The target is a BTB domain-containing protein from Nemorhina.

Target sequence: MHQQFILSRSCELTQASFDALNEMRKQNVLCDVTLLVNNMEIPGHKAVLASYSPYFCAMFTESQQDRIILQGVDPHALKLLIEYLYTSTLEINKENVVDLLTAANLLQLTDVRDACCDYLRTQ

Starting binder sequence: SAKAKRREIYRRLYERVLELNADNGLTEEHRERLKEIYERLLDSDDDPVDFLNELQAIALEAQQ

Predicted complex (target, then binder):
């Protein structure tokens, strides 16, 4: 009889790892990419960005760019989305929903795009 | 009304996209493509998917 013993970490422990990566991101520790939007620079980790965003996945697998100029998005909305990629938490409200929608559309974050559309439909 | 609310939302989206791209990357052709889809969107009850897809295509073209 084969009985494999599988240990799985809880969701809280996995999120603690990404929270630590988020703190490193904010301190520009071990970051390998910088996003440039207008006058704002947002450092990040390519592996985290690519794991959740098909846009970044395609970009980082096709080229070795470490400074990425992004146009047509609001820098504060982008910062919220980058933090969402690490934290799985995003507040959508009347003031940011349109800017989040345009930025999520660029990054191909369909869960956020759908949530923004749902917010607009119901609110 | 629900239709009036959706039209206001679509207007906000369209105007914000033009504002976010005022200094960067949109040719007159890009603006005309977005305007055409926006005008069709105003007559529909659908989510703004076609507009968002066109915006994404334009953004990729502008990054070339």
């Amino acid at each position: 009889m084969h009985q494999q013993f599988i240990l799985s970490r809880s969701c809280e422990l996995t999120q603690a790892s990404f929270d630590a990566l988020n703190e490193m991101r904010k301190q520009n520790v071990l970051c390998d990419v910088t996003l440039l939007v207008n006058n704002m620079e947002i450092p990040g980790h390519k592996a985290v960005l690519a794991s959740y965003s098909p846009y970044f996945c395609a970009m980082f697998t096709e080229s070795q760019q470490d400074r990425i100029i992004l146009q047509g998005v609001d820098p504060h909305a982008l910062k919220l989305l980058i933090e969402y990629l690490y934290t799985s938490t995003l507040e959508i409200n009347k003031e940011n929903v349109v800017d989040l929608l345009t930025a999520a559309n660029l990054l191909q974050l369909t869960d956020v795009r759908d949530a923004c559309c749902d917010y607009l439909r119901t609110q | 009304s629900a239709k009036a609310k959706r039209r206001e939302i679509y207007r906000r989206l369209y105007e914000r996209v033009l504002e976010l791209n005022a200094d960067n990357g949109l040719t007159e052709e890009h603006r005309e493509r977005l305007k055409e889809i926006y005008e069709r969107l105003l007559d529909s009850d659908d989510d703004p998917v076609d507009f968002l897809n066109e915006l994404q295509a334009i953004a990729l073209e502008a990054q070339q």

The structures and effects that follow come from a structural model and, though likely, have not been verified by experiment.

## Step 1: L13->W

We begin with L13->W in the binder's first helix, and predicted affinity falls. Like leucine, tryptophan rests against the target's V98 and L101, and it adds a hydrogen bond to T102. But the binder's R12 and R16 lose their packing with V98, and its K5 loses a hydrogen bond. The bulky ring may crowd its neighbors, so we keep the starting sequence as our working design.

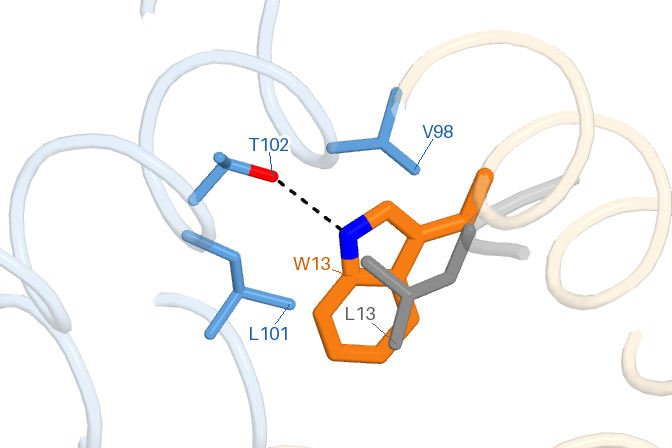
L13->W beside the target's V98, L101 and T102, with the old side chain in gray, the new one in orange and target residues in blue. The close-ups each come from a single predicted structure, whose polar contacts are dashed; a bond that most other predictions lack is treated as absent in the text.

## Step 2: I9->V and L52->E

Together, I9->V and L52->E are predicted to weaken binding drastically. Originally, I9 touches the target's L120, while L52, in the third helix, lies against its L101, N105 and R113. The variant has no reliable pose. Losing nonpolar contact could be costly at either position, and we keep neither change.

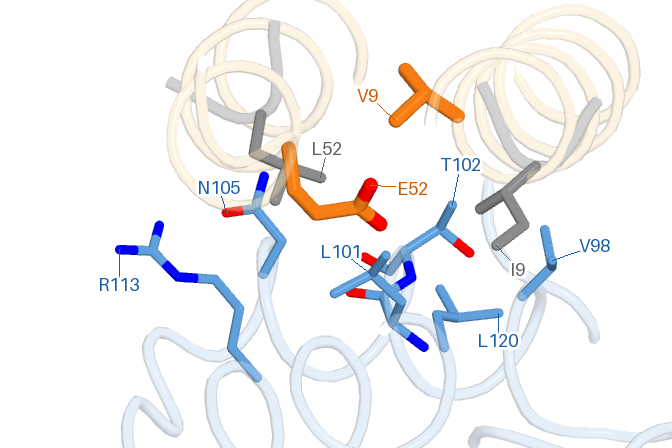
L52->E and I9->V near the target's L101, R113 and L120, with the variant overlaid on the earlier pose.

## Step 3: L20->V and N21->Q

With L20->V and N21->Q in the first helix, predicted affinity falls steeply. L20 sits against the target loop of G72, V73 and D74, whereas N21 only grazes G72. Valine may be too short to reach that loop, but the model cannot place this variant with confidence, and the two effects are inseparable.

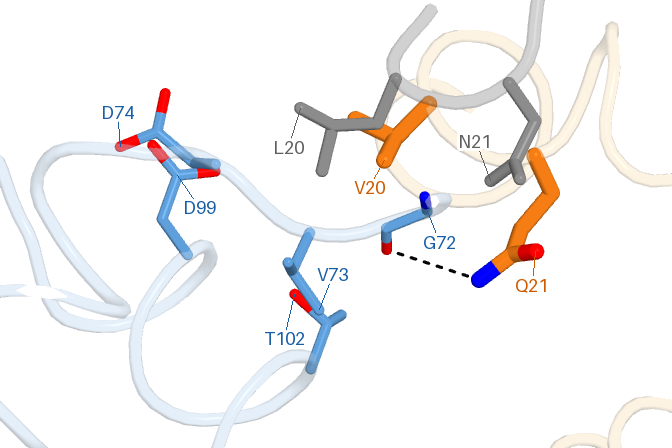
L20->V and N21->Q near the target's G72, V73 and D74.

## Step 4: L20->E

On its own, L20->E is predicted to impair binding severely. Again no dependable pose emerges. Glutamate puts a negative charge where leucine met the target's acidic D74, so repulsion may compound the loss of packing.

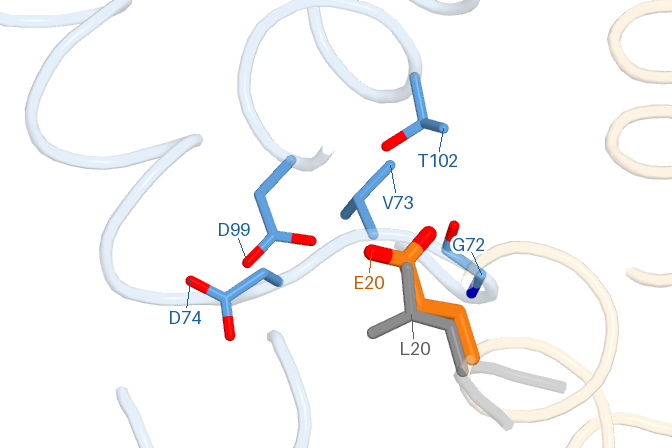
L20->E near the target's G72, V73 and D74, with the variant superimposed on the earlier pose.

## Step 5: L20->I

The substitution L20->I underperforms by a wide margin in silico. Isoleucine still touches the target's G72 and V73 but misses D74. It is leucine's size and branches closer to the backbone, which suggests that shape matters here. Leucine stays.

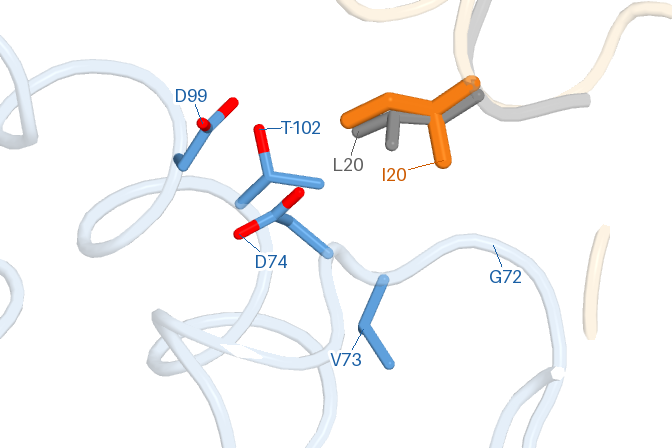
L20->I beside the target's G72, V73 and D74.

## Step 6: L20->M and N24->H

Pairing L20->M with N24->H is predicted to diminish binding. Methionine preserves leucine's three loop contacts and also reaches the target's T102. Histidine, in the binder loop after the first helix, keeps the contact with the target's Q71 and adds a hydrogen bond. These gains do not explain the decline, and we drop the pair.

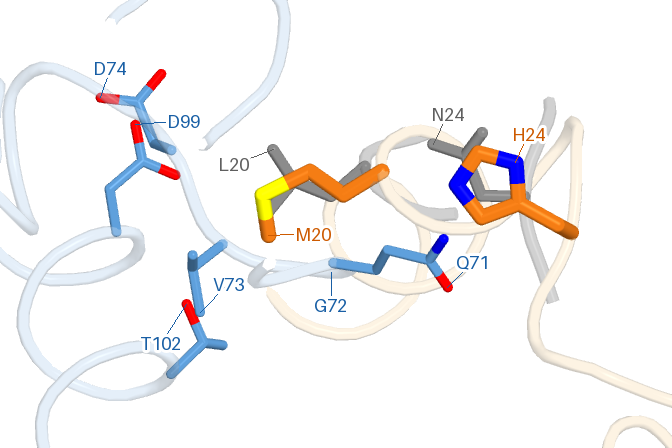
L20->M and N24->H near the target's Q71, G72, V73, D74 and T102.

## Step 7: N53->D and L60->I

Predicted affinity rises with N53->D and L60->I, both in the third helix. Aspartate turns a hydrogen bond with the target's positively charged R113 into a salt bridge. Isoleucine meets the target's Y55 and Q108, where leucine had no lasting contact.

Nearby, the binder's Q56 engages the target's N105 more fully and A59 reaches L106, although the binder's N24 and L52 each give up a contact. Either substitution could be responsible, and both enter the working design.

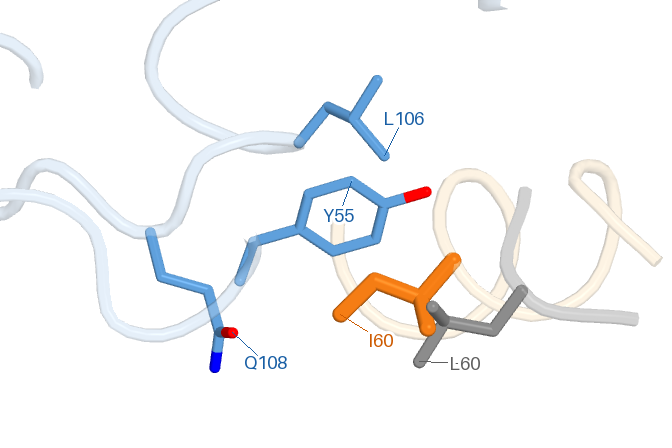
L60->I with the target's Y55, L106 and Q108.

## Step 8: L20->H and D53->E

Combining L20->H with D53->E is predicted to weaken binding greatly. The binder adopts a different pose, in which histidine leaves the target's G72 to D74 loop and hydrogen bonds to D99. Glutamate loses the salt bridge to the target's R113 and only brushes N105. With two anchors altered, we cannot blame one alone.

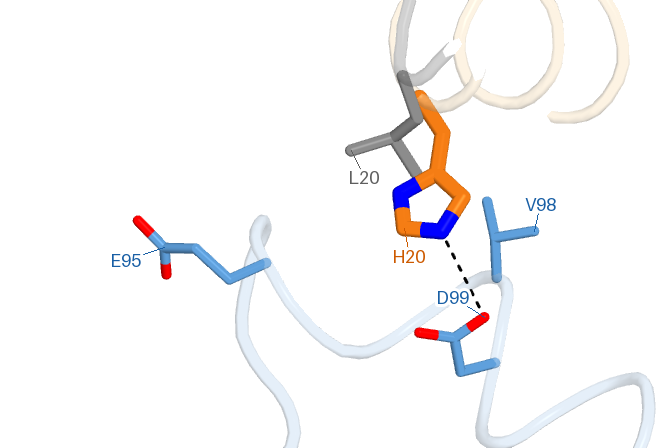
L20->H near the target's E95, V98 and D99, with the old binder overlaid on the new pose.

## Step 9: K5->R

Near the start of the first helix, K5->R leaves predicted affinity essentially unchanged. Lysine packs with the target's terminal Q123 and hydrogen bonds to its backbone, while arginine merely skims L120 and Q123. Those lysine contacts seem to count for little, but with no gain we keep it.

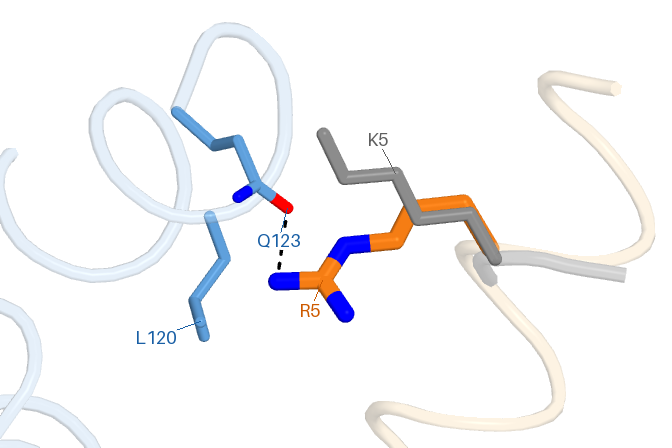
K5->R near the target's L120 and Q123.

## Step 10: L52->A

L52->A is predicted to diminish binding sharply. Alanine still touches the target's R113, but the packing with L101 and the backbone hydrogen bond to N105 disappear. The binder's Q56 also loses its hydrogen bonds to N105. Some contacts appear elsewhere, yet the third helix seems to need a large nonpolar side chain here.

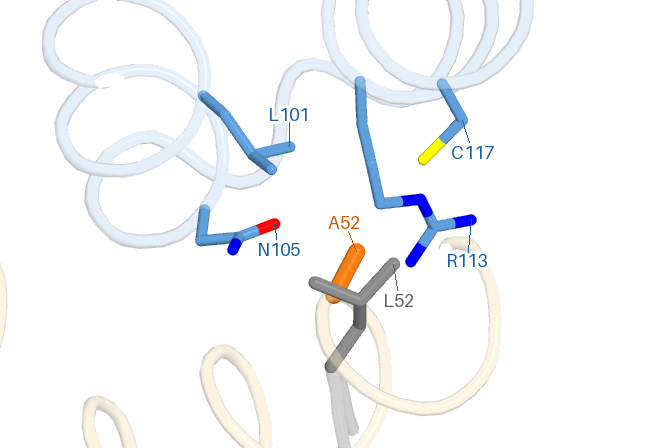
L52->A beside the target's L101, N105, R113 and C117.

## Step 11: E28->D

In the second helix, E28->D makes no appreciable difference to predicted binding. Neither acid holds a contact with the target. A hydrogen bond from the binder's Q56 to the target's N105 drops out without evident cost, and we retain glutamate.

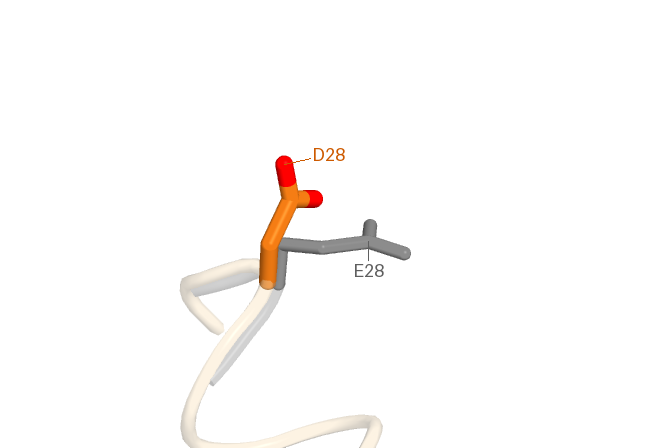
E28->D, with no target residue close enough to show.

## Step 12: L20->I

We return to L20->I, now with D53 and I60 in the binder, and predicted affinity falls heavily. As before, isoleucine keeps the target's G72 and V73 but loses D74. The binder's Q56 also lets go of the target's N105, hinting that a poor fit at this loop disturbs the other helix too.

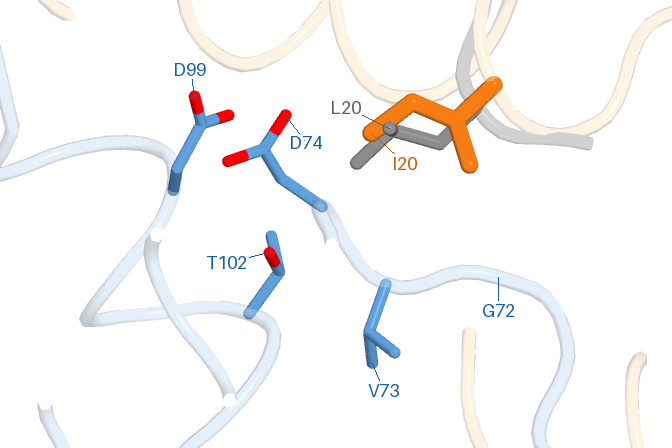
L20->I in the updated binder, near the target's G72, V73 and D74.

## Step 13: L34->M

The second-helix substitution L34->M is predicted to boost binding. Neither side chain has a stable target contact, so the effect is presumably indirect, perhaps through how the helices pack together.

The binder's K5 gains a hydrogen bond to the backbone of the target's R121, and its N24 packs and hydrogen bonds with Q71. Meanwhile, the binder's L52 and D53 lose their hold on the target's R113, salt bridge included, and L52 loses its backbone bond to N105. M34 joins the working design.

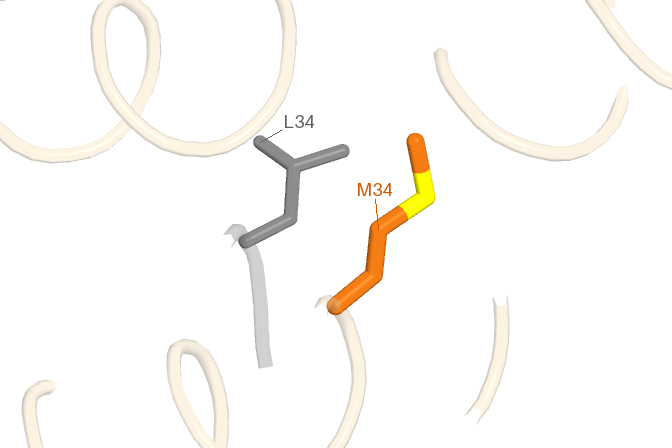
L34->M, with no target residue near enough to draw.

## Step 14: E28->D

With M34 in place, E28->D leaves predicted binding about level. The position still has no regular contact with the target, which probably explains its tolerance. Glutamate remains.

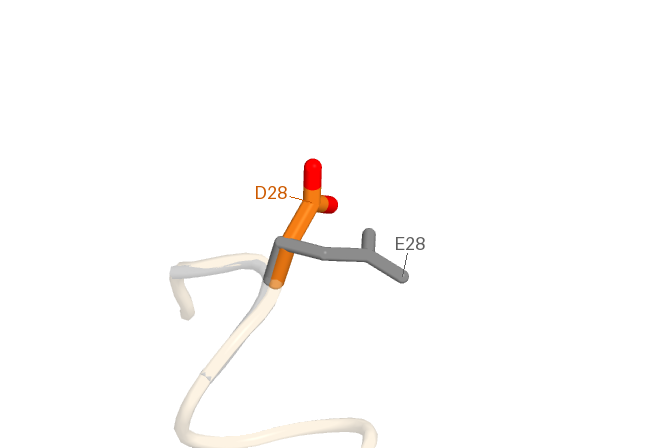
E28->D in the updated binder, with no target residue within drawing range.

## Step 15: R16->N and Q56->H

The variant with R16->N and Q56->H underperforms badly in silico. In the first helix, arginine forms salt bridges with the target's D74 and D99. Asparagine keeps the packing with V98 but offers only neutral hydrogen bonds, to D99 and T102.

At binder position 56, histidine preserves contacts with the target's N105 and L106 but trades a hydrogen bond to the T102 backbone for packing. The lost charge is a plausible cause, though this pair cannot establish it.

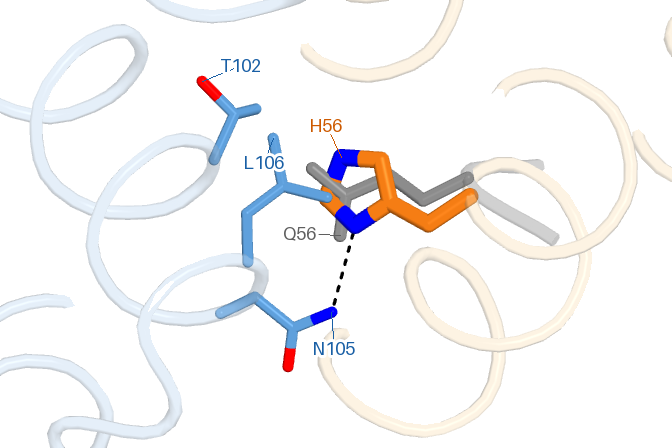
Q56->H beside the target's T102, N105 and L106.

## Step 16: D53->Y

D53->Y is predicted to impair binding. In the working design, aspartate now hydrogen bonds to the target's N105, which tyrosine scarcely reaches. A short polar side chain appears to fit better, so aspartate stays.

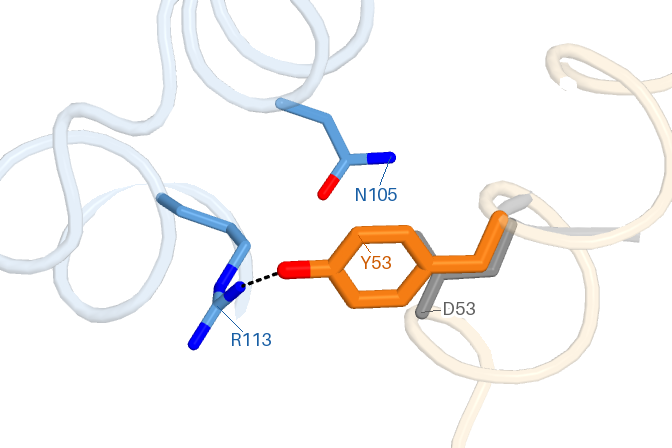
D53->Y near the target's N105 and R113.

## Step 17: K5->R and P48->I

Together, K5->R and P48->I are predicted to strengthen binding. Arginine keeps lysine's hydrogen bond to the backbone of the target's R121, packs against that residue and adds a bond to the Q123 backbone. In the third helix, isoleucine rests on the target's C117, a contact proline had at the outset but has since lost.

K5->R alone was neutral earlier, but in a different binder, so we cannot simply credit isoleucine. We carry both forward.

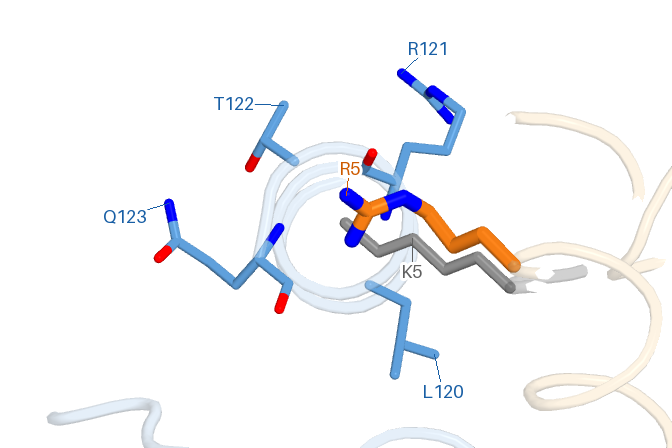
K5->R alongside the target's L120, R121, T122 and Q123.

## What this target wants

The best design overall carries K5->R, L34->M, P48->I, N53->D and L60->I. It far outperforms the starting binder in silico, and its interface is modelled with confidence.

Final binder sequence: SAKARRREIYRRLYERVLELNADNGLTEEHRERMKEIYERLLDSDDDIVDFLDELQAIAIEAQQ

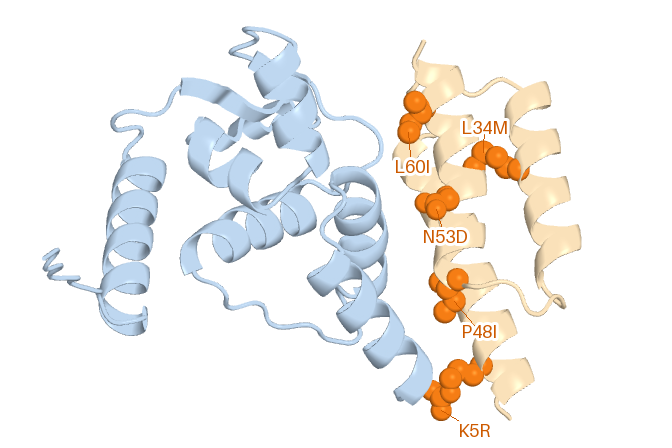
The final complex, with the target in pale blue, the binder in pale orange and side chains that differ from the start as orange spheres.

The predictions favor a binder that grips with its first and third helices, using leucines at three positions: L20 against the target's G72 and D74, L13 against L101, and L52 against L101, T102 and N105. The binder's I9 and I48 extend this nonpolar surface to the target's L120 and C117.

Around it, the favored design pairs a positive R16 with the target's D74 and D99, and points the polar D53 and Q56 at N105. The binder's R5 bonds to the backbone at the target's end, and N24 to Q71. Methionine is favored at binder position 34, away from the interface, while position 28 accepts either acid.

The predictions argue against large aromatic rings at binder positions 13 and 53, and against shrinking L52. Above all, they favor leaving L20 alone, since every variant that replaces it lowers predicted affinity, even with a side chain as similar as isoleucine.